# Minibinder substitutions against an Hpt domain-containing protein

The target is an Hpt domain-containing protein from Promicromonosporaceae.

Target sequence: MTPRMTPGLTPGMAVAWQSLVDDLDGDRAAVAGFAGSWAGLLPHRTGMLIEALGHADADAARDVLLTLTCTADMLGVDRLADAASRGLDALEDEGVDGARKHVEHIADEARTAAIHVAGALAQESWSNR

Starting binder: MSRREEWRRRYRELLRLAIEYLRRVRGRPDVRDAELASAVFDLAAGDDPEEGIERIRELMARL

Modelled complex:
Amino acid sequence: MTPRMTPGLTPGMAVAWQSLVDDLDGDRAAVAGFAGSWAGLLPHRTGMLIEALGHADADAARDVLLTLTCTADMLGVDRLADAASRGLDALEDEGVDGARKHVEHIADEARTAAIHVAGALAQESWSNR
Amino acid sequence: MSRREEWRRRYRELLRLAIEYLRRVRGRPDVRDAELASAVFDLAAGDDPEEGIERIRELMARL
């Protein structure tokens, strides 16, 4: 049997979004709003990473990778969080050249993450009133 | 504490502050709630969590 996926909401997202709802006193609409804004910023954030690494700006790249790692983890977008975390490790271990090897994979996972969030927000269980 | 853990904690704090701000300004007649919510969540998901916290606190202080 193929794994059953809701259109967009992964098991990791479901757990993490519920944890956020619990932290925010049951406010599901707020979590959906945050996830929507976060997903909308992913092209901007991917562009920032590409720009920082193109200019060999390790500090800027570190901040983008930290943001991607931490916010994707917060939303349970595990593949993007893992990809960004490995890019951050490579930056620390090998500098800008190391991180550059991860950019394409991070960008691919960011695009996938945006699709999953859009799909999840289209579901009645997470739609706003 | 590690930098990753500190950034994770600050993004959670930022989101909490953003939601508190939206709750305090909800229903004002001169503000469109959807546009305001979008702008505030853009801050919550922003590039620098410490800067985002400062900006939300500035907005709250003007209430």

All structures and effects described here are computed, with each design judged on its predicted interface and nothing measured.

## The first helix, away from the target

Step 1 changes binder arginine 10 to leucine, and the predicted effect is positive. Neither side chain makes steady contact with the target, although binder Arg3 gains a salt bridge to target Asp63. Leucine suits helices and removes a positive charge from an arginine-rich stretch, so an indirect effect is plausible. This design becomes the running best.

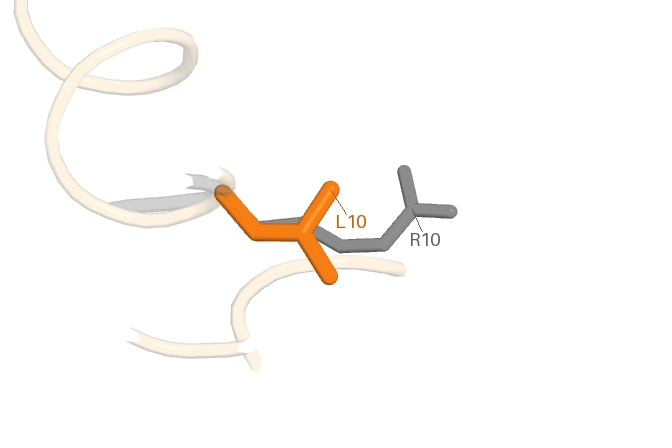
Binder arginine 10 to leucine, with the old side chain gray and the new one orange; target residues, blue in these close-ups, are too distant to appear here. Throughout, dashed lines are the polar contacts of just the one model drawn; a bond that most other predictions lack is treated as absent in the text.

## The patch around target Phe34

In step 2, binder phenylalanine 41 to tyrosine leaves predicted binding about the same. Both rings lie against target Ala30, Gly33 and Phe34, and the added hydroxyl finds no partner. The substitution is not kept.

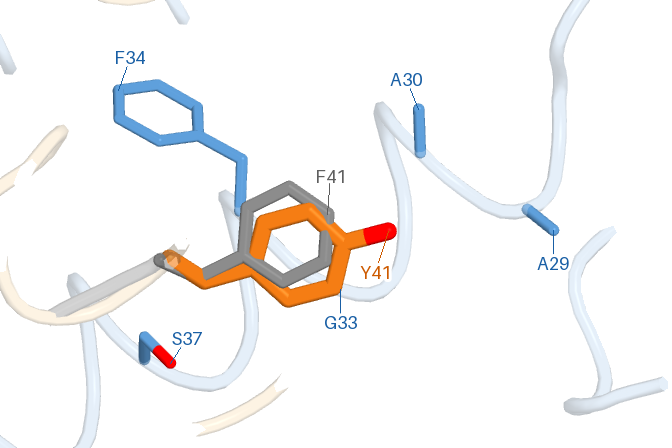
Binder phenylalanine 41 to tyrosine, beside target Ala30, Gly33 and Phe34.

Step 3 combines isoleucine 19 to valine, leucine 36 to glutamate, phenylalanine 41 to tyrosine and aspartate 42 to asparagine in the binder, and the modelled interface improves. Binder Val19 still touches target Leu24 and Ala30, Tyr41 covers the same patch, and Asn42 retains the hydrogen bond to target Ser37. Binder position 36 has no steady contact before or after.

The gains lie elsewhere: binder Arg12 recovers the starting design's salt bridge to target Asp23, and binder Arg16 hydrogen-bonds to that aspartate's backbone. Tyr41 made little difference alone, but no single substitution can be credited. All four carry forward into the new running best.

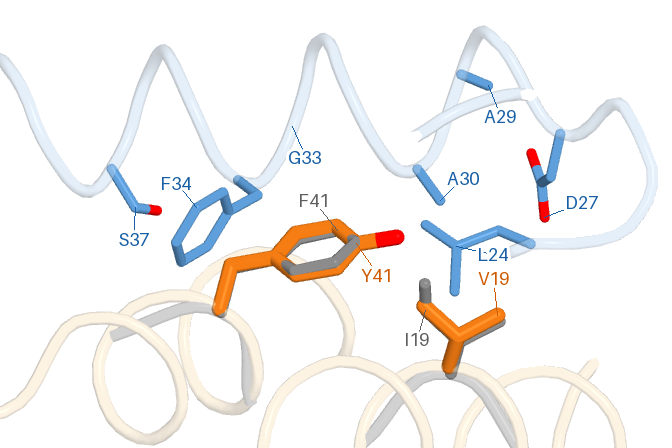
Binder phenylalanine 41 to tyrosine and isoleucine 19 to valine, near target Leu24, Ala30, Gly33 and Phe34.

Step 4 takes binder arginine 4 to glycine, leucine 15 to phenylalanine, arginine 16 to lysine and tyrosine 41 to glutamate. Predicted binding is far weaker. Glycine gives up Arg4's salt bridges to target Asp89 and Glu92, its hydrogen bond to Ser85 and its packing against Leu66 and Leu88. Binder Phe15 keeps only target Met74, and Lys16 loses the backbone hydrogen bond.

Binder Glu41 hydrogen-bonds to target Ser37 as binder Asn42 lets go of it, but puts a charge on a nonpolar patch. Any of these changes could contribute, and the set is dropped.

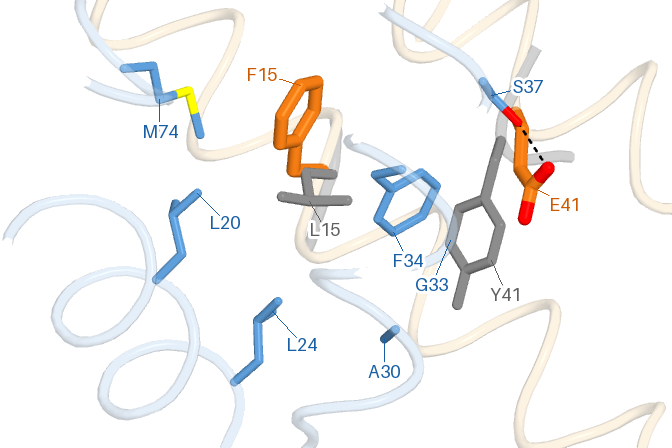
Binder leucine 15 to phenylalanine and tyrosine 41 to glutamate, with target Leu24, Phe34, Ser37 and Met74.

## The end of the second helix and its loop

Step 5, binder aspartate 47 to leucine, performs about as well in silico as the running best. The aspartate forms a salt bridge with target Arg45 and a hydrogen bond with His44. Leucine instead packs against target Arg45, Met48, Val64 and Thr67, preserving the backbone hydrogen bond to Thr67. The extra nonpolar contact may offset the lost polar bonds and several losses elsewhere. Asp47 stays.

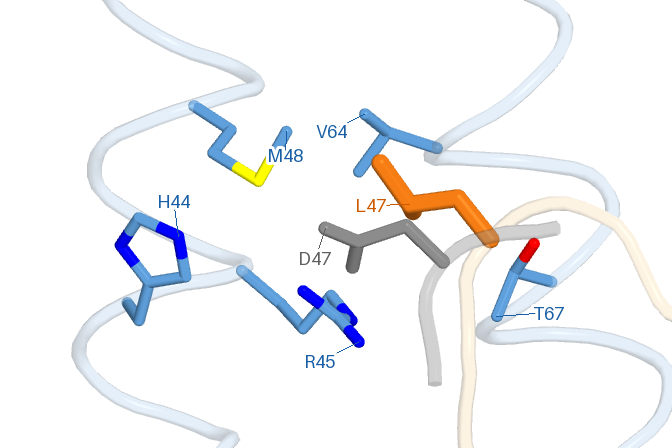
Binder aspartate 47 to leucine, among target His44, Arg45, Met48, Val64 and Thr67.

For step 6, the binder receives serine 38 to glutamine, tyrosine 41 to tryptophan, alanine 45 to proline and aspartate 47 to glutamate. The calculation strongly disfavors the combination. Binder Glu47 still pairs with target Arg45, and Gln38 loses only a glancing contact, but Trp41 retains just target Phe34.

Binder Pro45 loses the alanine's packing on target Phe34 and Trp38 and its backbone bond to target Arg45. Its neighbours Ala44 and Gly46 lose contacts too. Proline may distort this helix end, though it is not tested alone. Nothing is kept.

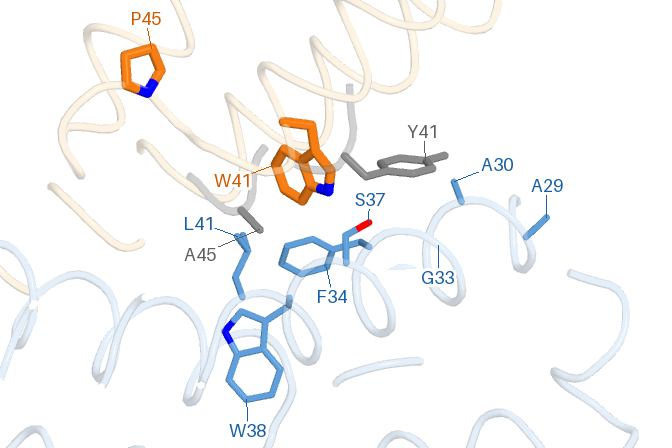
Binder tyrosine 41 to tryptophan and alanine 45 to proline, facing target Phe34, Ser37 and Trp38.

## Along the first helix

Step 7 reverses a charge with binder arginine 3 to glutamate, and the predicted effect is neutral. The salt bridge to target Asp63 gives way to one with target Arg62, while packing on Leu66 persists. With both charges nearby, this site seems to accept either sign. The running best is unchanged.

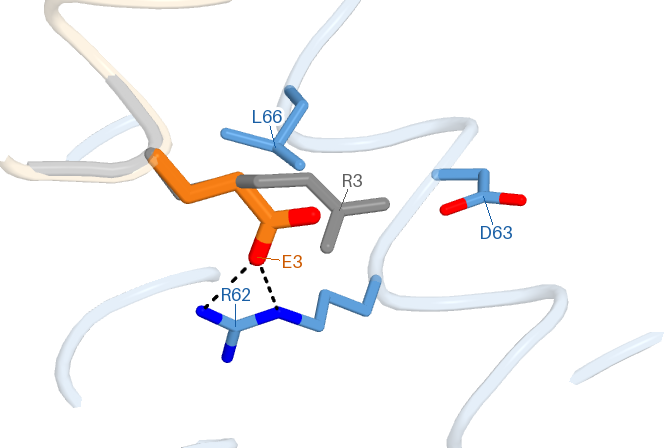
Binder arginine 3 to glutamate, near target Arg62, Asp63 and Leu66.

Binder valine 25 to isoleucine, in step 8, makes no appreciable difference to the calculation. Neither residue steadily touches the target, so the extra carbon adds nothing to the interface. Valine remains.

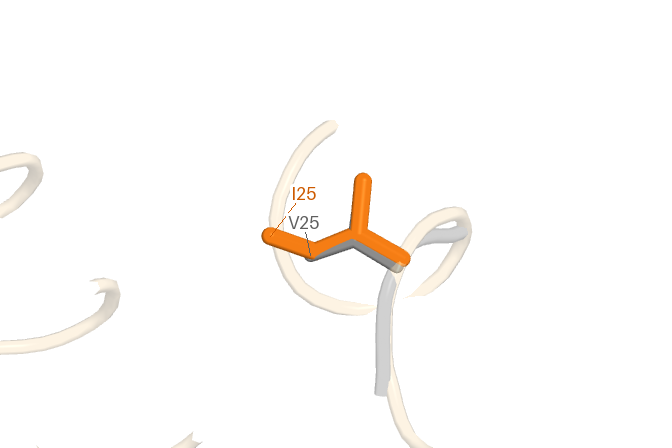
Binder valine 25 to isoleucine, with no target residue near enough to draw.

Step 9 changes binder arginine 4 to tyrosine, arginine 8 to lysine, tyrosine 11 to histidine and arginine 23 to glutamate. The modelled interface deteriorates sharply. Binder Lys8 preserves the salt bridge to target Asp73, but Tyr4 trades the arginine's polar network for packing on target Leu66, Thr69 and Cys70. Binder His11 loses the hydrogen bond to target Thr67 and touches only Thr71.

Binder Arg23 had paired with target Asp25 and Asp27, whereas glutamate brings a like charge close to Asp27. Poorer charge matching at both ends of the helix is a likely contributor. The set is discarded.

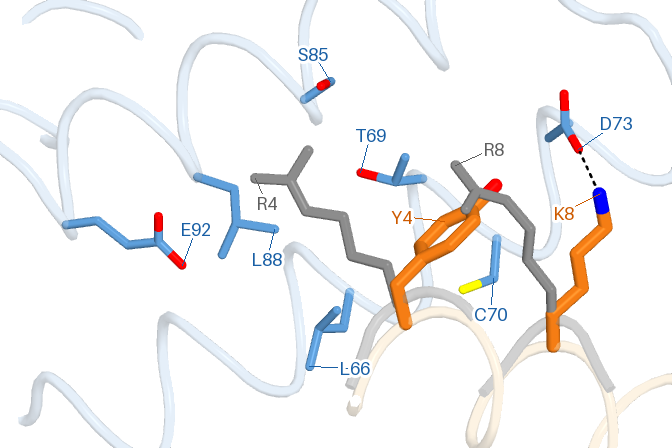
Binder arginine 4 to tyrosine and arginine 8 to lysine, with target Leu66, Cys70, Asp73, Ser85 and Glu92.

## The central face of both helices

In step 10, binder arginine 8 to valine, leucine 15 to threonine, tyrosine 41 to isoleucine and alanine 45 to tryptophan together underperform badly in silico. Binder Val8 cannot pair with target Asp73, Thr15 loses target Leu24, and Ile41 loses target Ala30 and Gly33.

Binder Trp45 reaches widely, touching target Phe34, Trp38, Leu41, Met74 and Leu75, among others, while binder Gly46 loses its backbone bond to target Arg45. The bulky ring may crowd the site, or may simply fail to repay the other losses. None of the substitutions carries forward.

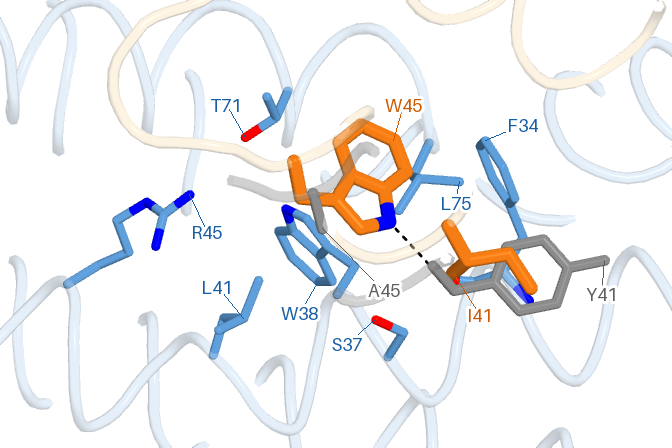
Binder alanine 45 to tryptophan and tyrosine 41 to isoleucine, against target Phe34, Trp38, Leu41 and Leu75.

Step 11 makes binder arginine 8 to lysine, tyrosine 11 to methionine, arginine 12 to tyrosine and arginine 23 to phenylalanine, and the predicted effect is strongly negative. The model cannot place this variant reliably, so its contacts are unknown. The replaced residues had bonded to target Asp73, Thr67, Asp23, Asp25 and Asp27, and removing so much polar pairing could explain the result. The running best stands.

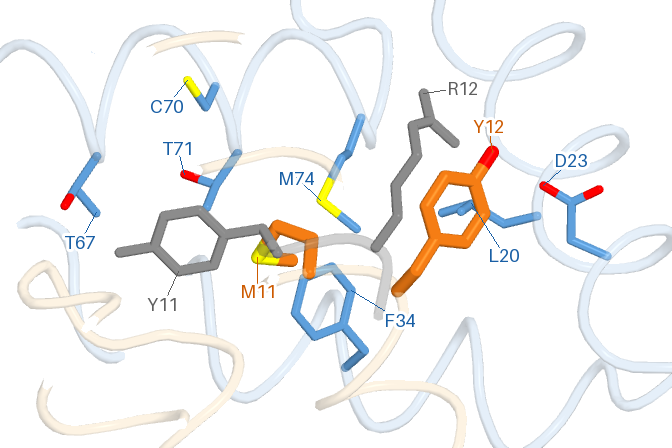
Binder tyrosine 11 to methionine and arginine 12 to tyrosine, laid onto the earlier design's pose near target Asp23, Thr67, Thr71 and Met74.

Step 12 tests binder leucine 15 to phenylalanine alone, and predicted binding hardly moves. The ring keeps target Leu24, Phe34 and Met74 and adds Leu20, Ala30 and Val31, so broader contact need not mean a better design. This substitution by itself is therefore unlikely to explain step 4. Leucine is retained.

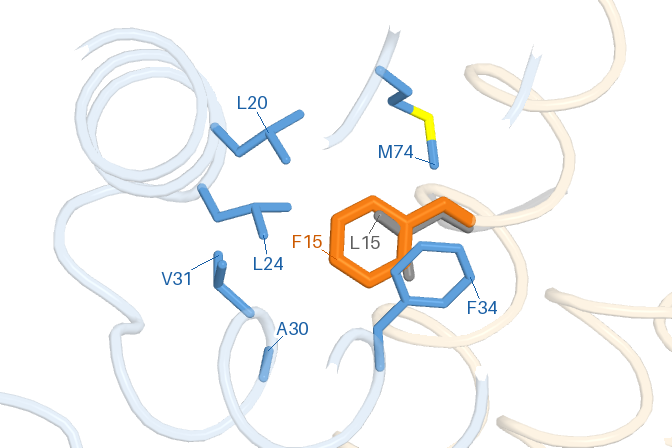
Binder leucine 15 to phenylalanine, surrounded by target Leu20, Leu24, Ala30, Val31, Phe34 and Met74.

Step 13 returns binder tyrosine 41 to phenylalanine, which the calculation neither favors nor disfavors. Packing on target Ala30, Gly33 and Phe34 is unchanged, suggesting again that the hydroxyl is dispensable. Tyrosine stays in place.

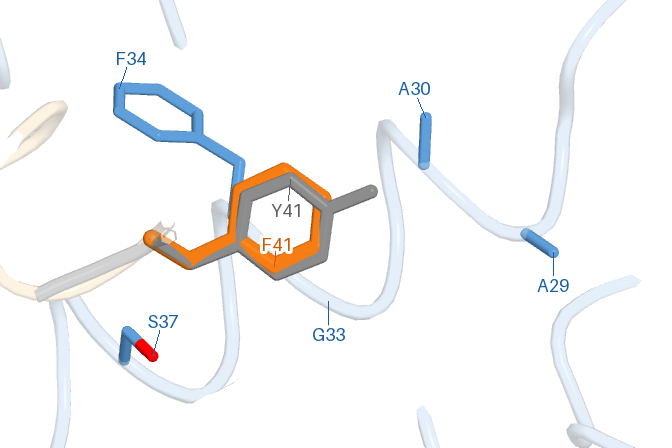
Binder tyrosine 41 to phenylalanine, over target Ala30, Gly33 and Phe34.

With binder arginine 4 to lysine, tyrosine 11 to tryptophan, arginine 16 to histidine and tyrosine 41 to histidine, step 14 gives much weaker predicted binding. Binder Lys4 holds target Ser85, Leu88 and Asp89 but misses Leu66 and Glu92. Binder Trp11 loses the hydrogen bond to target Thr67, and His41 shifts from target Ala30 and Phe34 toward Ser37.

Binder His16 and the unchanged Arg12 both lose their hold on target Asp23. Individually modest losses may be adding up here, and the set is not adopted.

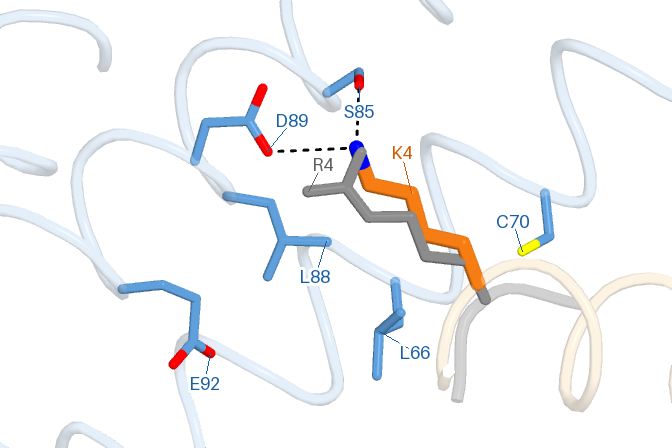
Binder arginine 4 to lysine, near target Leu66, Ser85, Leu88, Asp89 and Glu92.

## The rim of the interface

Step 15 lengthens binder asparagine 42 to glutamine, with little predicted effect. The hydrogen bond to target Ser37 disappears, leaving only light contact with Ser37 and Leu41, and binder Arg16 loses its bond to target Asp23. Neither bond appears essential, but the substitution is not kept.

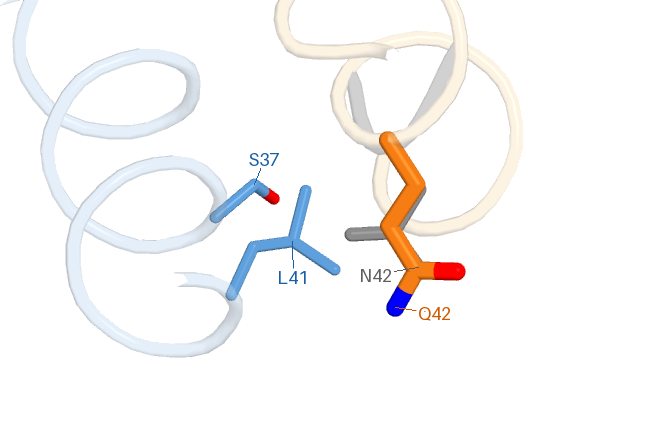
Binder asparagine 42 to glutamine, next to target Ser37 and Leu41.

In step 16, binder arginine 3 to isoleucine leaves the modelled interface about as good as before. Isoleucine still rests on target Leu66 but cannot pair with Asp63. As in step 7, that salt bridge looks optional, and the running best is unchanged.

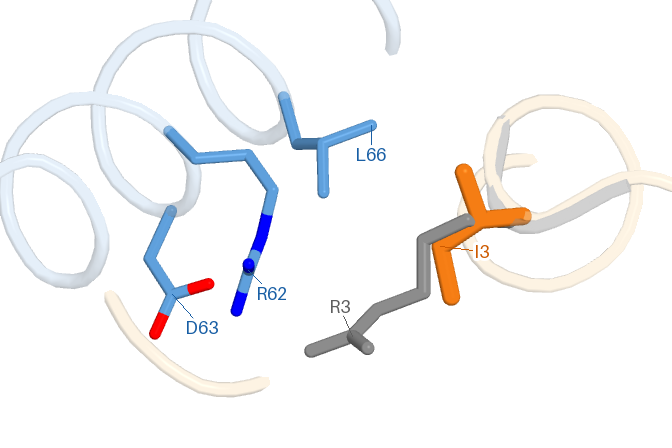
Binder arginine 3 to isoleucine, beside target Arg62, Asp63 and Leu66.

## The whole interface

The best design overall comes from step 3 and carries Leu10, Val19, Glu36, Tyr41 and Asn42. It far outperforms the starting binder in silico, and its interface is confidently predicted.

Final binder: MSRREEWRRLYRELLRLAVEYLRRVRGRPDVRDAEEASAVYNLAAGDDPEEGIERIRELMARL

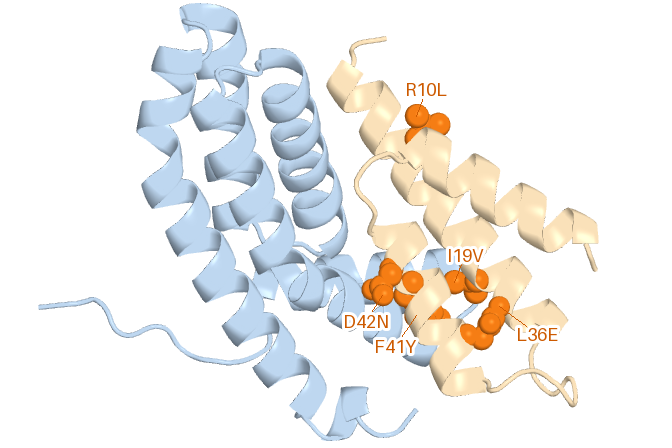
The final complex, with the target pale blue, the binder pale orange and side chains that differ from the start as orange spheres.

The predictions favor a nonpolar centre flanked by positive charges. Around target Phe34, the binder does well with leucine or phenylalanine at 15, a medium aliphatic residue at 19, phenylalanine or tyrosine at 41, and alanines at 44 and 45. Binder Trp7 and Tyr11 cover the target surface around Thr67, with the tyrosine supplying a hydrogen bond.

On the binder's first helix, Arg4 meets target Asp89 and Glu92, Arg8 meets Asp73, Arg12 meets Asp23, and Arg23 meets Asp25 and Asp27. In the binder's loop, the backbones of Gly46 and Asp47 bond to target Arg45 and Thr67. Binder positions 3, 25, 42 and 47 tolerate the single substitutions tried.

The calculations argue against stripping those first-helix charges, placing an acid near target Asp27, replacing binder Tyr11, straying from phenylalanine or tyrosine at 41, or putting proline or tryptophan at 45. Each warning rests on combined substitutions, so the individual costs remain uncertain.